The starting design is a 64-residue minibinder that lays two helices against a largely helical, hydrophobic face of its target, UPF0102 protein CMK05_11400 from Hyphomonadaceae.

Target sequence: MPRGARQKAEAAGRFAEHYAEFILFLKGYRTLGRREKLPSGELDLVCRKGDLIVIVEVKKRKTFELGAEAVPASSWQRIGRAADLYLARGSGQYYNSDRRYDLFIVLPGLRFCHIHDAWRPDFPLTHG

Starting design: MAEEIRRPLKALIDMATDLGIDVEFLMAVLRERSEEDGLGIYRVDLEYDENGLVKEVHVKPKNQ

The binder's first helix runs along target Phe15, His18 and Phe22, and its second covers target Tyr19, Leu110 and Phe112. All complexes here are modeled, and the binding outcomes drawn from them are predictions rather than measurements. Each variant mutates the working design, the best binder so far.

## Variant 1

Problem: Do L9D and L12M push the predicted affinity up or down?

Solution: Down. In the working design, first-helix Leu9 touches target Phe22, and Leu12 nestles among target Phe15, His18, Tyr19 and Phe22. The variant cannot be placed reliably. A charged aspartate may suit this aromatic surface poorly, though methionine could share the blame.

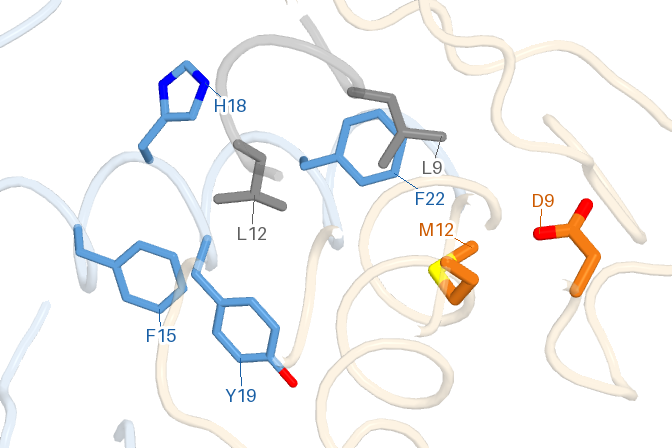
L9D and L12M laid onto the earlier pose by target Phe15, His18, Tyr19 and Phe22, with old side chains gray, new ones orange and target residues blue. In every panel, a dashed line is a polar contact in that particular model; the text counts only contacts that most of the models share.

## Variant 2

Problem: With L26V in the binder, would the modeled complex be more or less stable?

Solution: Less stable. Binder Leu26, on the second helix, bridges target Tyr19 and Leu110. With valine the pose becomes uncertain, perhaps because the shorter side chain cannot span that gap.

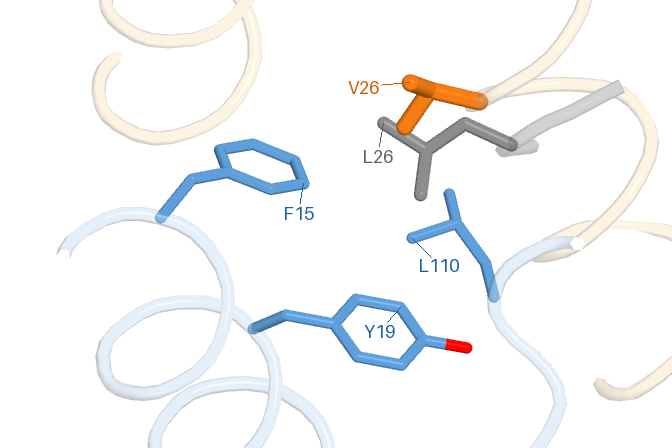
L26V beside target Phe15, Tyr19 and Leu110.

## Variant 3

Problem: Pick the word for predicted binding with L9Y and V29I: stronger or weaker?

Solution: Weaker. Binder Leu9 rests on target Phe22, and second-helix Val29 on target Leu110. Both replacements add bulk and may crowd the interface, but there is no dependable pose to confirm it.

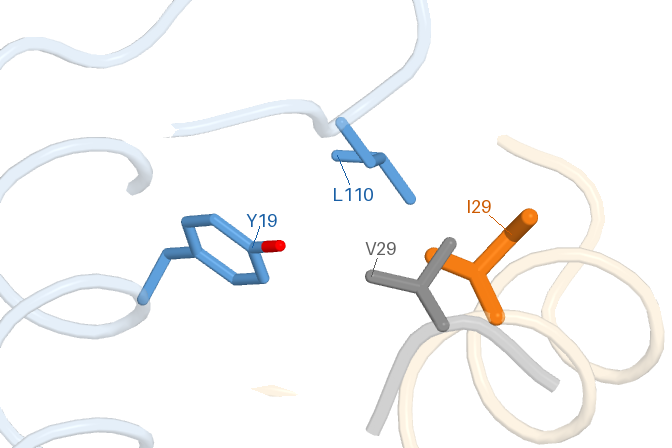
V29I near target Tyr19 and Leu110.

## Variant 4

Problem: What would you expect L12R and I21L to do to binding strength, if anything?

Solution: Probably weaken it greatly. Binder Leu12 occupies the aromatic cluster while Ile21, in the loop between the helices, touches target Phe15. No convincing pose emerges for the variant. Burying arginine's charge is a likely cost, though the loop mutation is not tested separately.

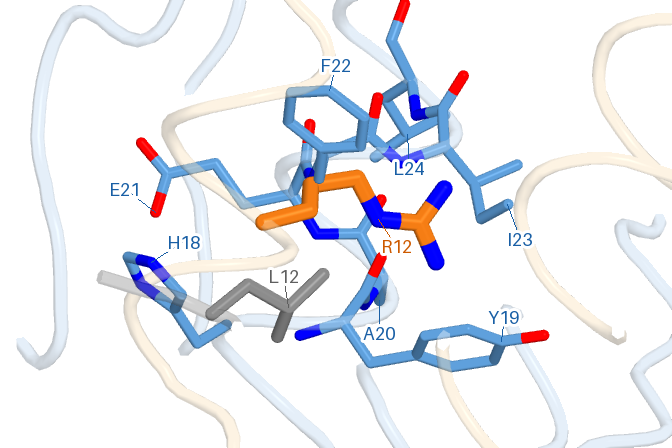
L12R laid onto the earlier pose near target His18, Tyr19 and Phe22.

## Variant 5

Problem: Is D37N predicted to make this binder stickier?

Solution: Yes, much stickier. On the binder's second helix, Asp37 only grazes target Lys27, whereas Asn37 settles against target Leu26 and Lys27. Binder Leu19 also reaches target Ala12, while binder Leu39 leaves target Lys27. A neutral amide may be easier than a carboxylate to shield from water beside a leucine. D37N joins the working design.

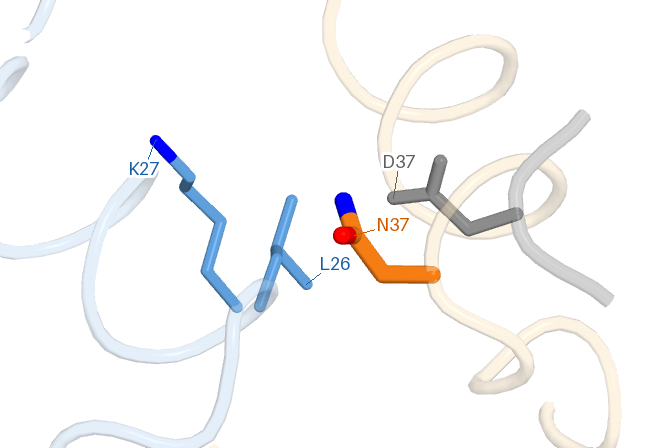
D37N by target Leu26 and Lys27, with the old binder laid onto the new pose.

## Variant 6

Problem: In your view, do A16I and V29L move the computed affinity up or down?

Solution: Far down. Binder positions 16 and 29 still touch target Phe15 and Leu110, respectively, but the pose shifts, possibly to fit the added bulk. Binder Leu12, Met15 and Leu19 lose target Phe22, His18 and Ala11, in that order. Binder Glu4 gains a salt bridge to target Arg30, but binder Arg7 approaches the like-charged target Arg34.

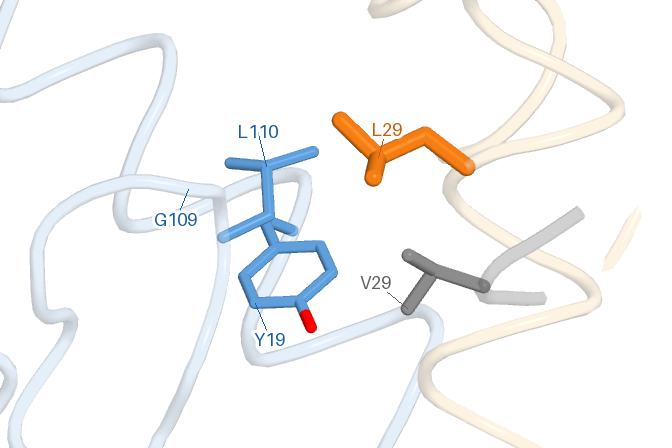
V29L beside target Tyr19, Gly109 and Leu110.

## Variant 7

Problem: If E4L and L12Y went in, would the predicted complex be more or less stable?

Solution: Much less stable. First-helix Glu4 lies against target Phe25 and binder Leu12 fills the aromatic cluster, but the variant has no trustworthy placement. Tyrosine may be too large for that cluster, although E4L could also contribute.

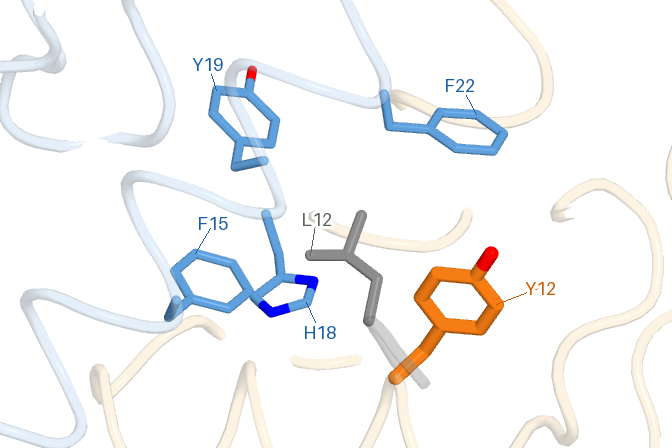
L12Y laid onto the earlier pose among target Phe15, His18, Tyr19 and Phe22.

## Variant 8

Problem: Stronger or weaker: which describes modeled binding with L12V and V29Y?

Solution: Weaker, by a wide margin. The new contacts are unknown because the pose is uncertain. Valine may underfill binder Leu12's aromatic site, and tyrosine may crowd the spot where binder Val29 meets target Leu110.

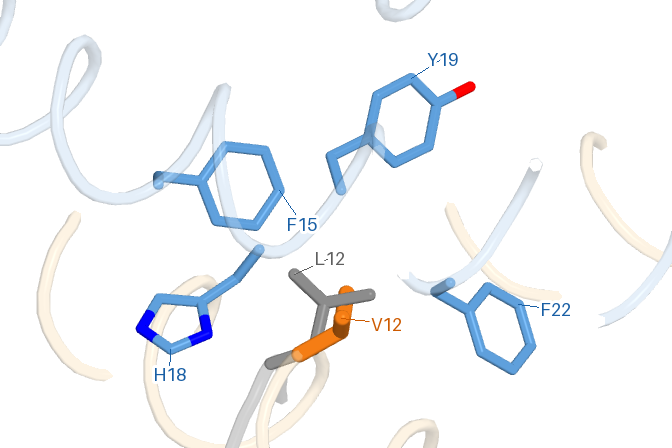
L12V among target Phe15, His18, Tyr19 and Phe22.

## Variant 9

Problem: What effect on binding strength would you predict for F25Q and S34M?

Solution: Probably a large gain. On the second helix, binder Phe25 leans on target Gly109 and Leu110; glutamine keeps the Leu110 contact and hydrogen-bonds to the Gly109 backbone. Binder Ser34 hardly reaches target Leu26, while the longer, nonpolar methionine packs against it, plausibly burying more hydrophobic surface. Binder Met1 replaces Ile5 against target Phe25, and binder Ile21 gains target Leu110. Both mutations are kept, and neither can be credited alone.

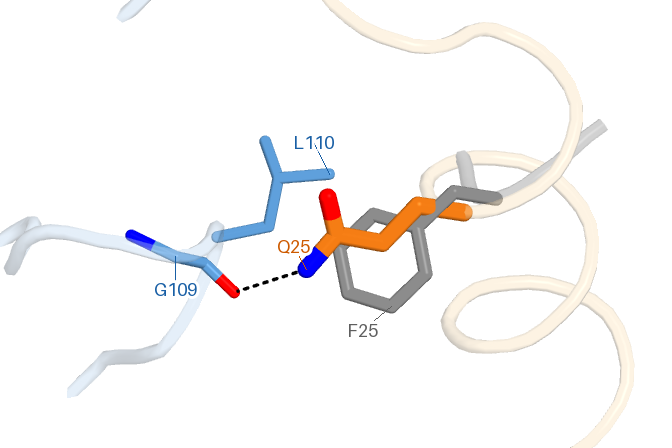
F25Q beside target Gly109 and Leu110.

## Variant 10

Problem: Do L30V and R33K make the modeled binder stickier?

Solution: Yes, stickier. These second-helix positions keep their respective partners, target Phe22 and Phe112, and binder Gln25 adds packing against target Gly109. Smaller side chains may let the helix settle closer, though the contacts explain little. Both mutations carry forward.

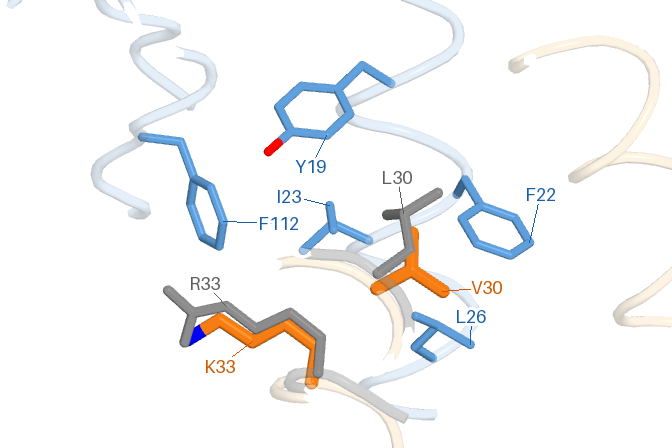
L30V and R33K near target Tyr19, Phe22, Ile23, Leu26 and Phe112.

## Variant 11

Problem: Would you say Q25E and E32R raise or lower the predicted affinity?

Solution: Neither, it seems. Binder Glu25 loses the hydrogen bond to target Gly109 and only brushes target Leu110, suggesting that the bond is dispensable. Second-helix position 32 has no lasting target contact with either charge. The working design stays unchanged.

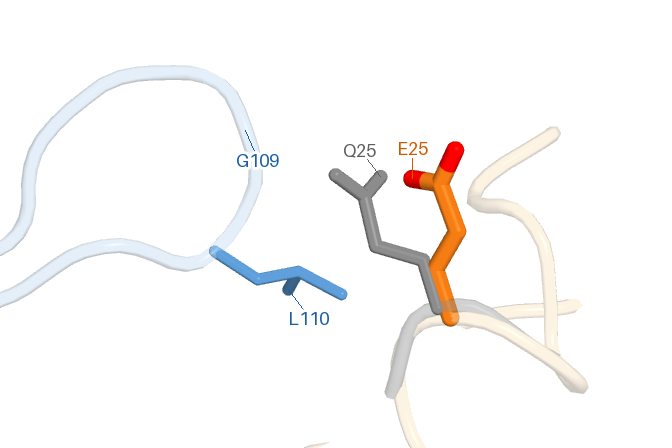
Q25E beside target Gly109 and Leu110.

## Variant 12

Problem: Would I21F and V29L leave the computed complex more or less stable?

Solution: Less stable. Binder Ile21 touches target Phe15 and Leu110, but Phe21 keeps only Phe15, and binder Gln25 also loses Leu110. Binder Leu29 presses on target Tyr19, which valine only skims. That gain may not repay the lost packing on target Leu110.

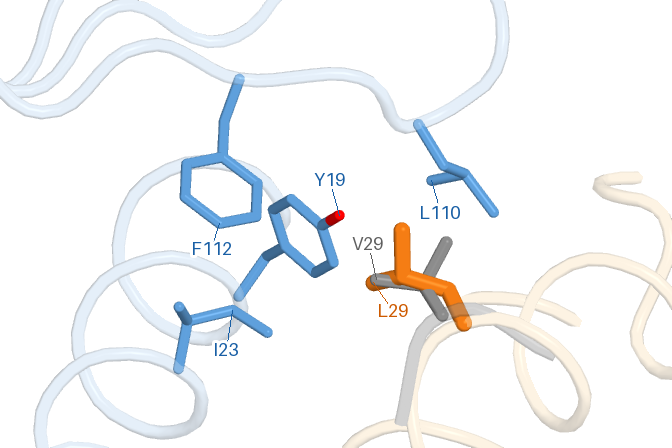
V29L among target Tyr19, Ile23, Leu110 and Phe112.

## Variant 13

Problem: Choose a word for predicted binding with Q25K and E32R: stronger or weaker?

Solution: Neither; about equal. Binder Lys25 gives up the hydrogen bond but still lies against target Gly109 and Leu110, and binder position 32 again has no steady partner. Both sites appear tolerant of charge. Neither mutation is kept.

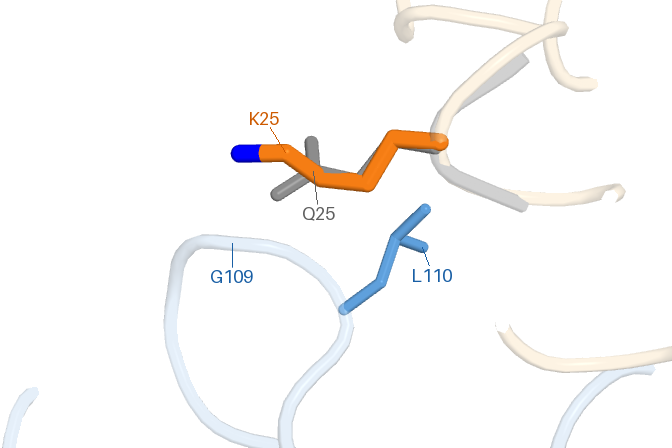
Q25K beside target Gly109 and Leu110.

## Variant 14

Problem: What, if anything, do you expect I5V to do to binding strength?

Solution: Probably nothing. First-helix Ile5 now only grazes target Phe22 and Phe25, while valine rests on Phe22. The missing carbon seems to matter little, and the working design retains isoleucine.

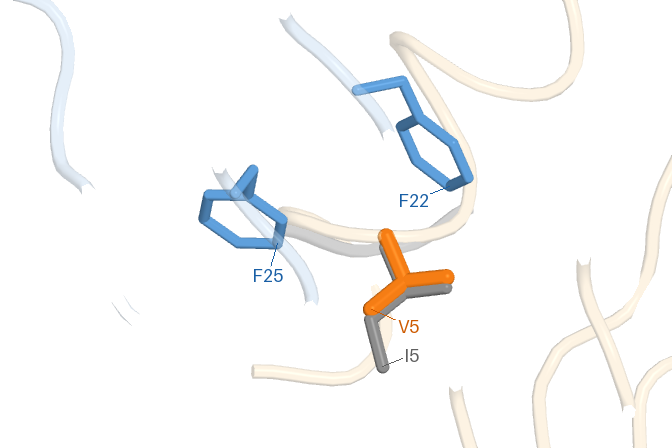
I5V near target Phe22 and Phe25.

## Variant 15

Problem: Are M1G and L12F predicted to make the binder stickier?

Solution: No, far less sticky. Glycine removes the contact between the binder's N-terminal Met1 and target Phe25. Binder Phe12 meets the same aromatic cluster as leucine, so its contacts reveal no penalty. A poorly fitting ring, the lost methionine or both may be responsible.

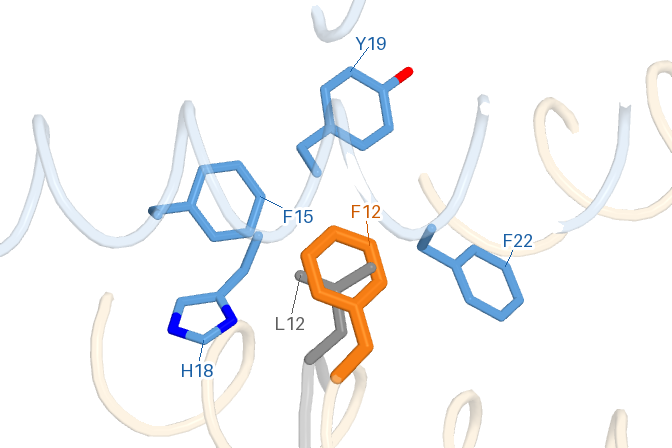
L12F among target Phe15, His18, Tyr19 and Phe22.

## Variant 16

Problem: Which way do L12A and L39F push the modeled affinity?

Solution: Down. Binder Ala12 loses target Tyr19 and Phe22 and scarcely reaches Phe15 and His18. Binder Gln25 also loses its hydrogen bond. Binder loop position 39 stays on target Leu26, so the underfilled aromatic cluster is the likelier cause.

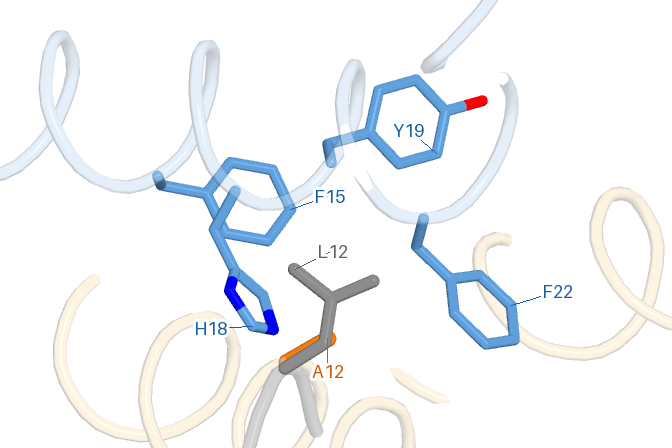
L12A among target Phe15, His18, Tyr19 and Phe22.

## Variant 17

Problem: With P8A and A16K, would the predicted complex be more or less stable?

Solution: Less stable. These first-helix positions still touch target Phe22 and Phe15, respectively, so the contacts do not explain the drop. A long, charged lysine may fit badly where alanine faces an aromatic ring.

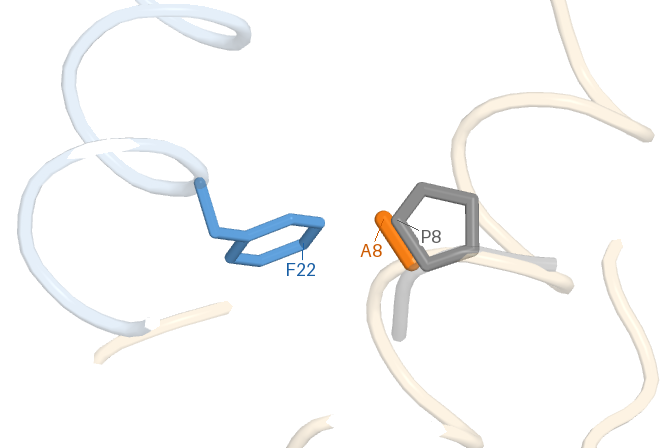
P8A beside target Phe22.

## What the target wants

The best design overall carries F25Q, L30V, R33K, S34M and D37N. It has a confidently modeled interface and is predicted to bind far better than the start.

Final design: MAEEIRRPLKALIDMATDLGIDVEQLMAVVREKMEENGLGIYRVDLEYDENGLVKEVHVKPKNQ

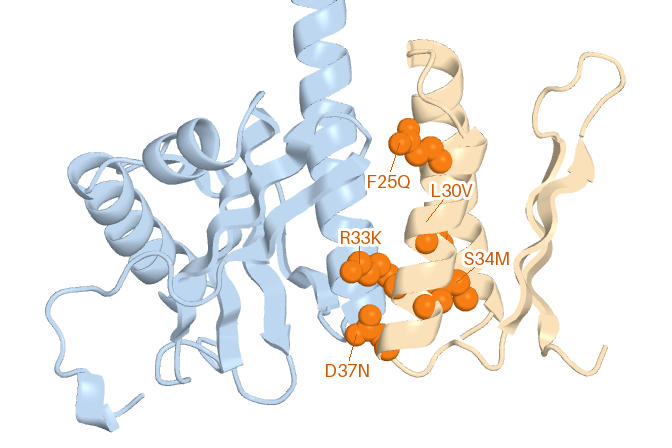
The final complex, with the target pale blue, the binder pale orange and side chains that differ from the start as orange spheres.

The predictions favor a closely fitted hydrophobic center. Binder Leu12 sits among target Phe15, His18, Tyr19 and Phe22, supported by binder Leu9, Met15, Ala16 and Leu19, while binder Ile21 and Leu26 extend the packing to target Leu110. Every variant replacing Leu12 fares worse, though each also carries another mutation.

Along the second helix, they favor neutral Asn37 over aspartate beside target Leu26 and Lys27. Nonpolar Met34 with polar Gln25, and Val30 with Lys33, are favored as pairs. Binder positions 25 and 32 appear to accept either charge, and position 5 takes isoleucine or valine.

The predictions argue against shortening binder Leu26. On the less direct evidence of paired mutations, they also discourage resizing Leu12, placing charge at binder positions 9, 12 or 16, and adding bulk at 9, 16, 21 or 29.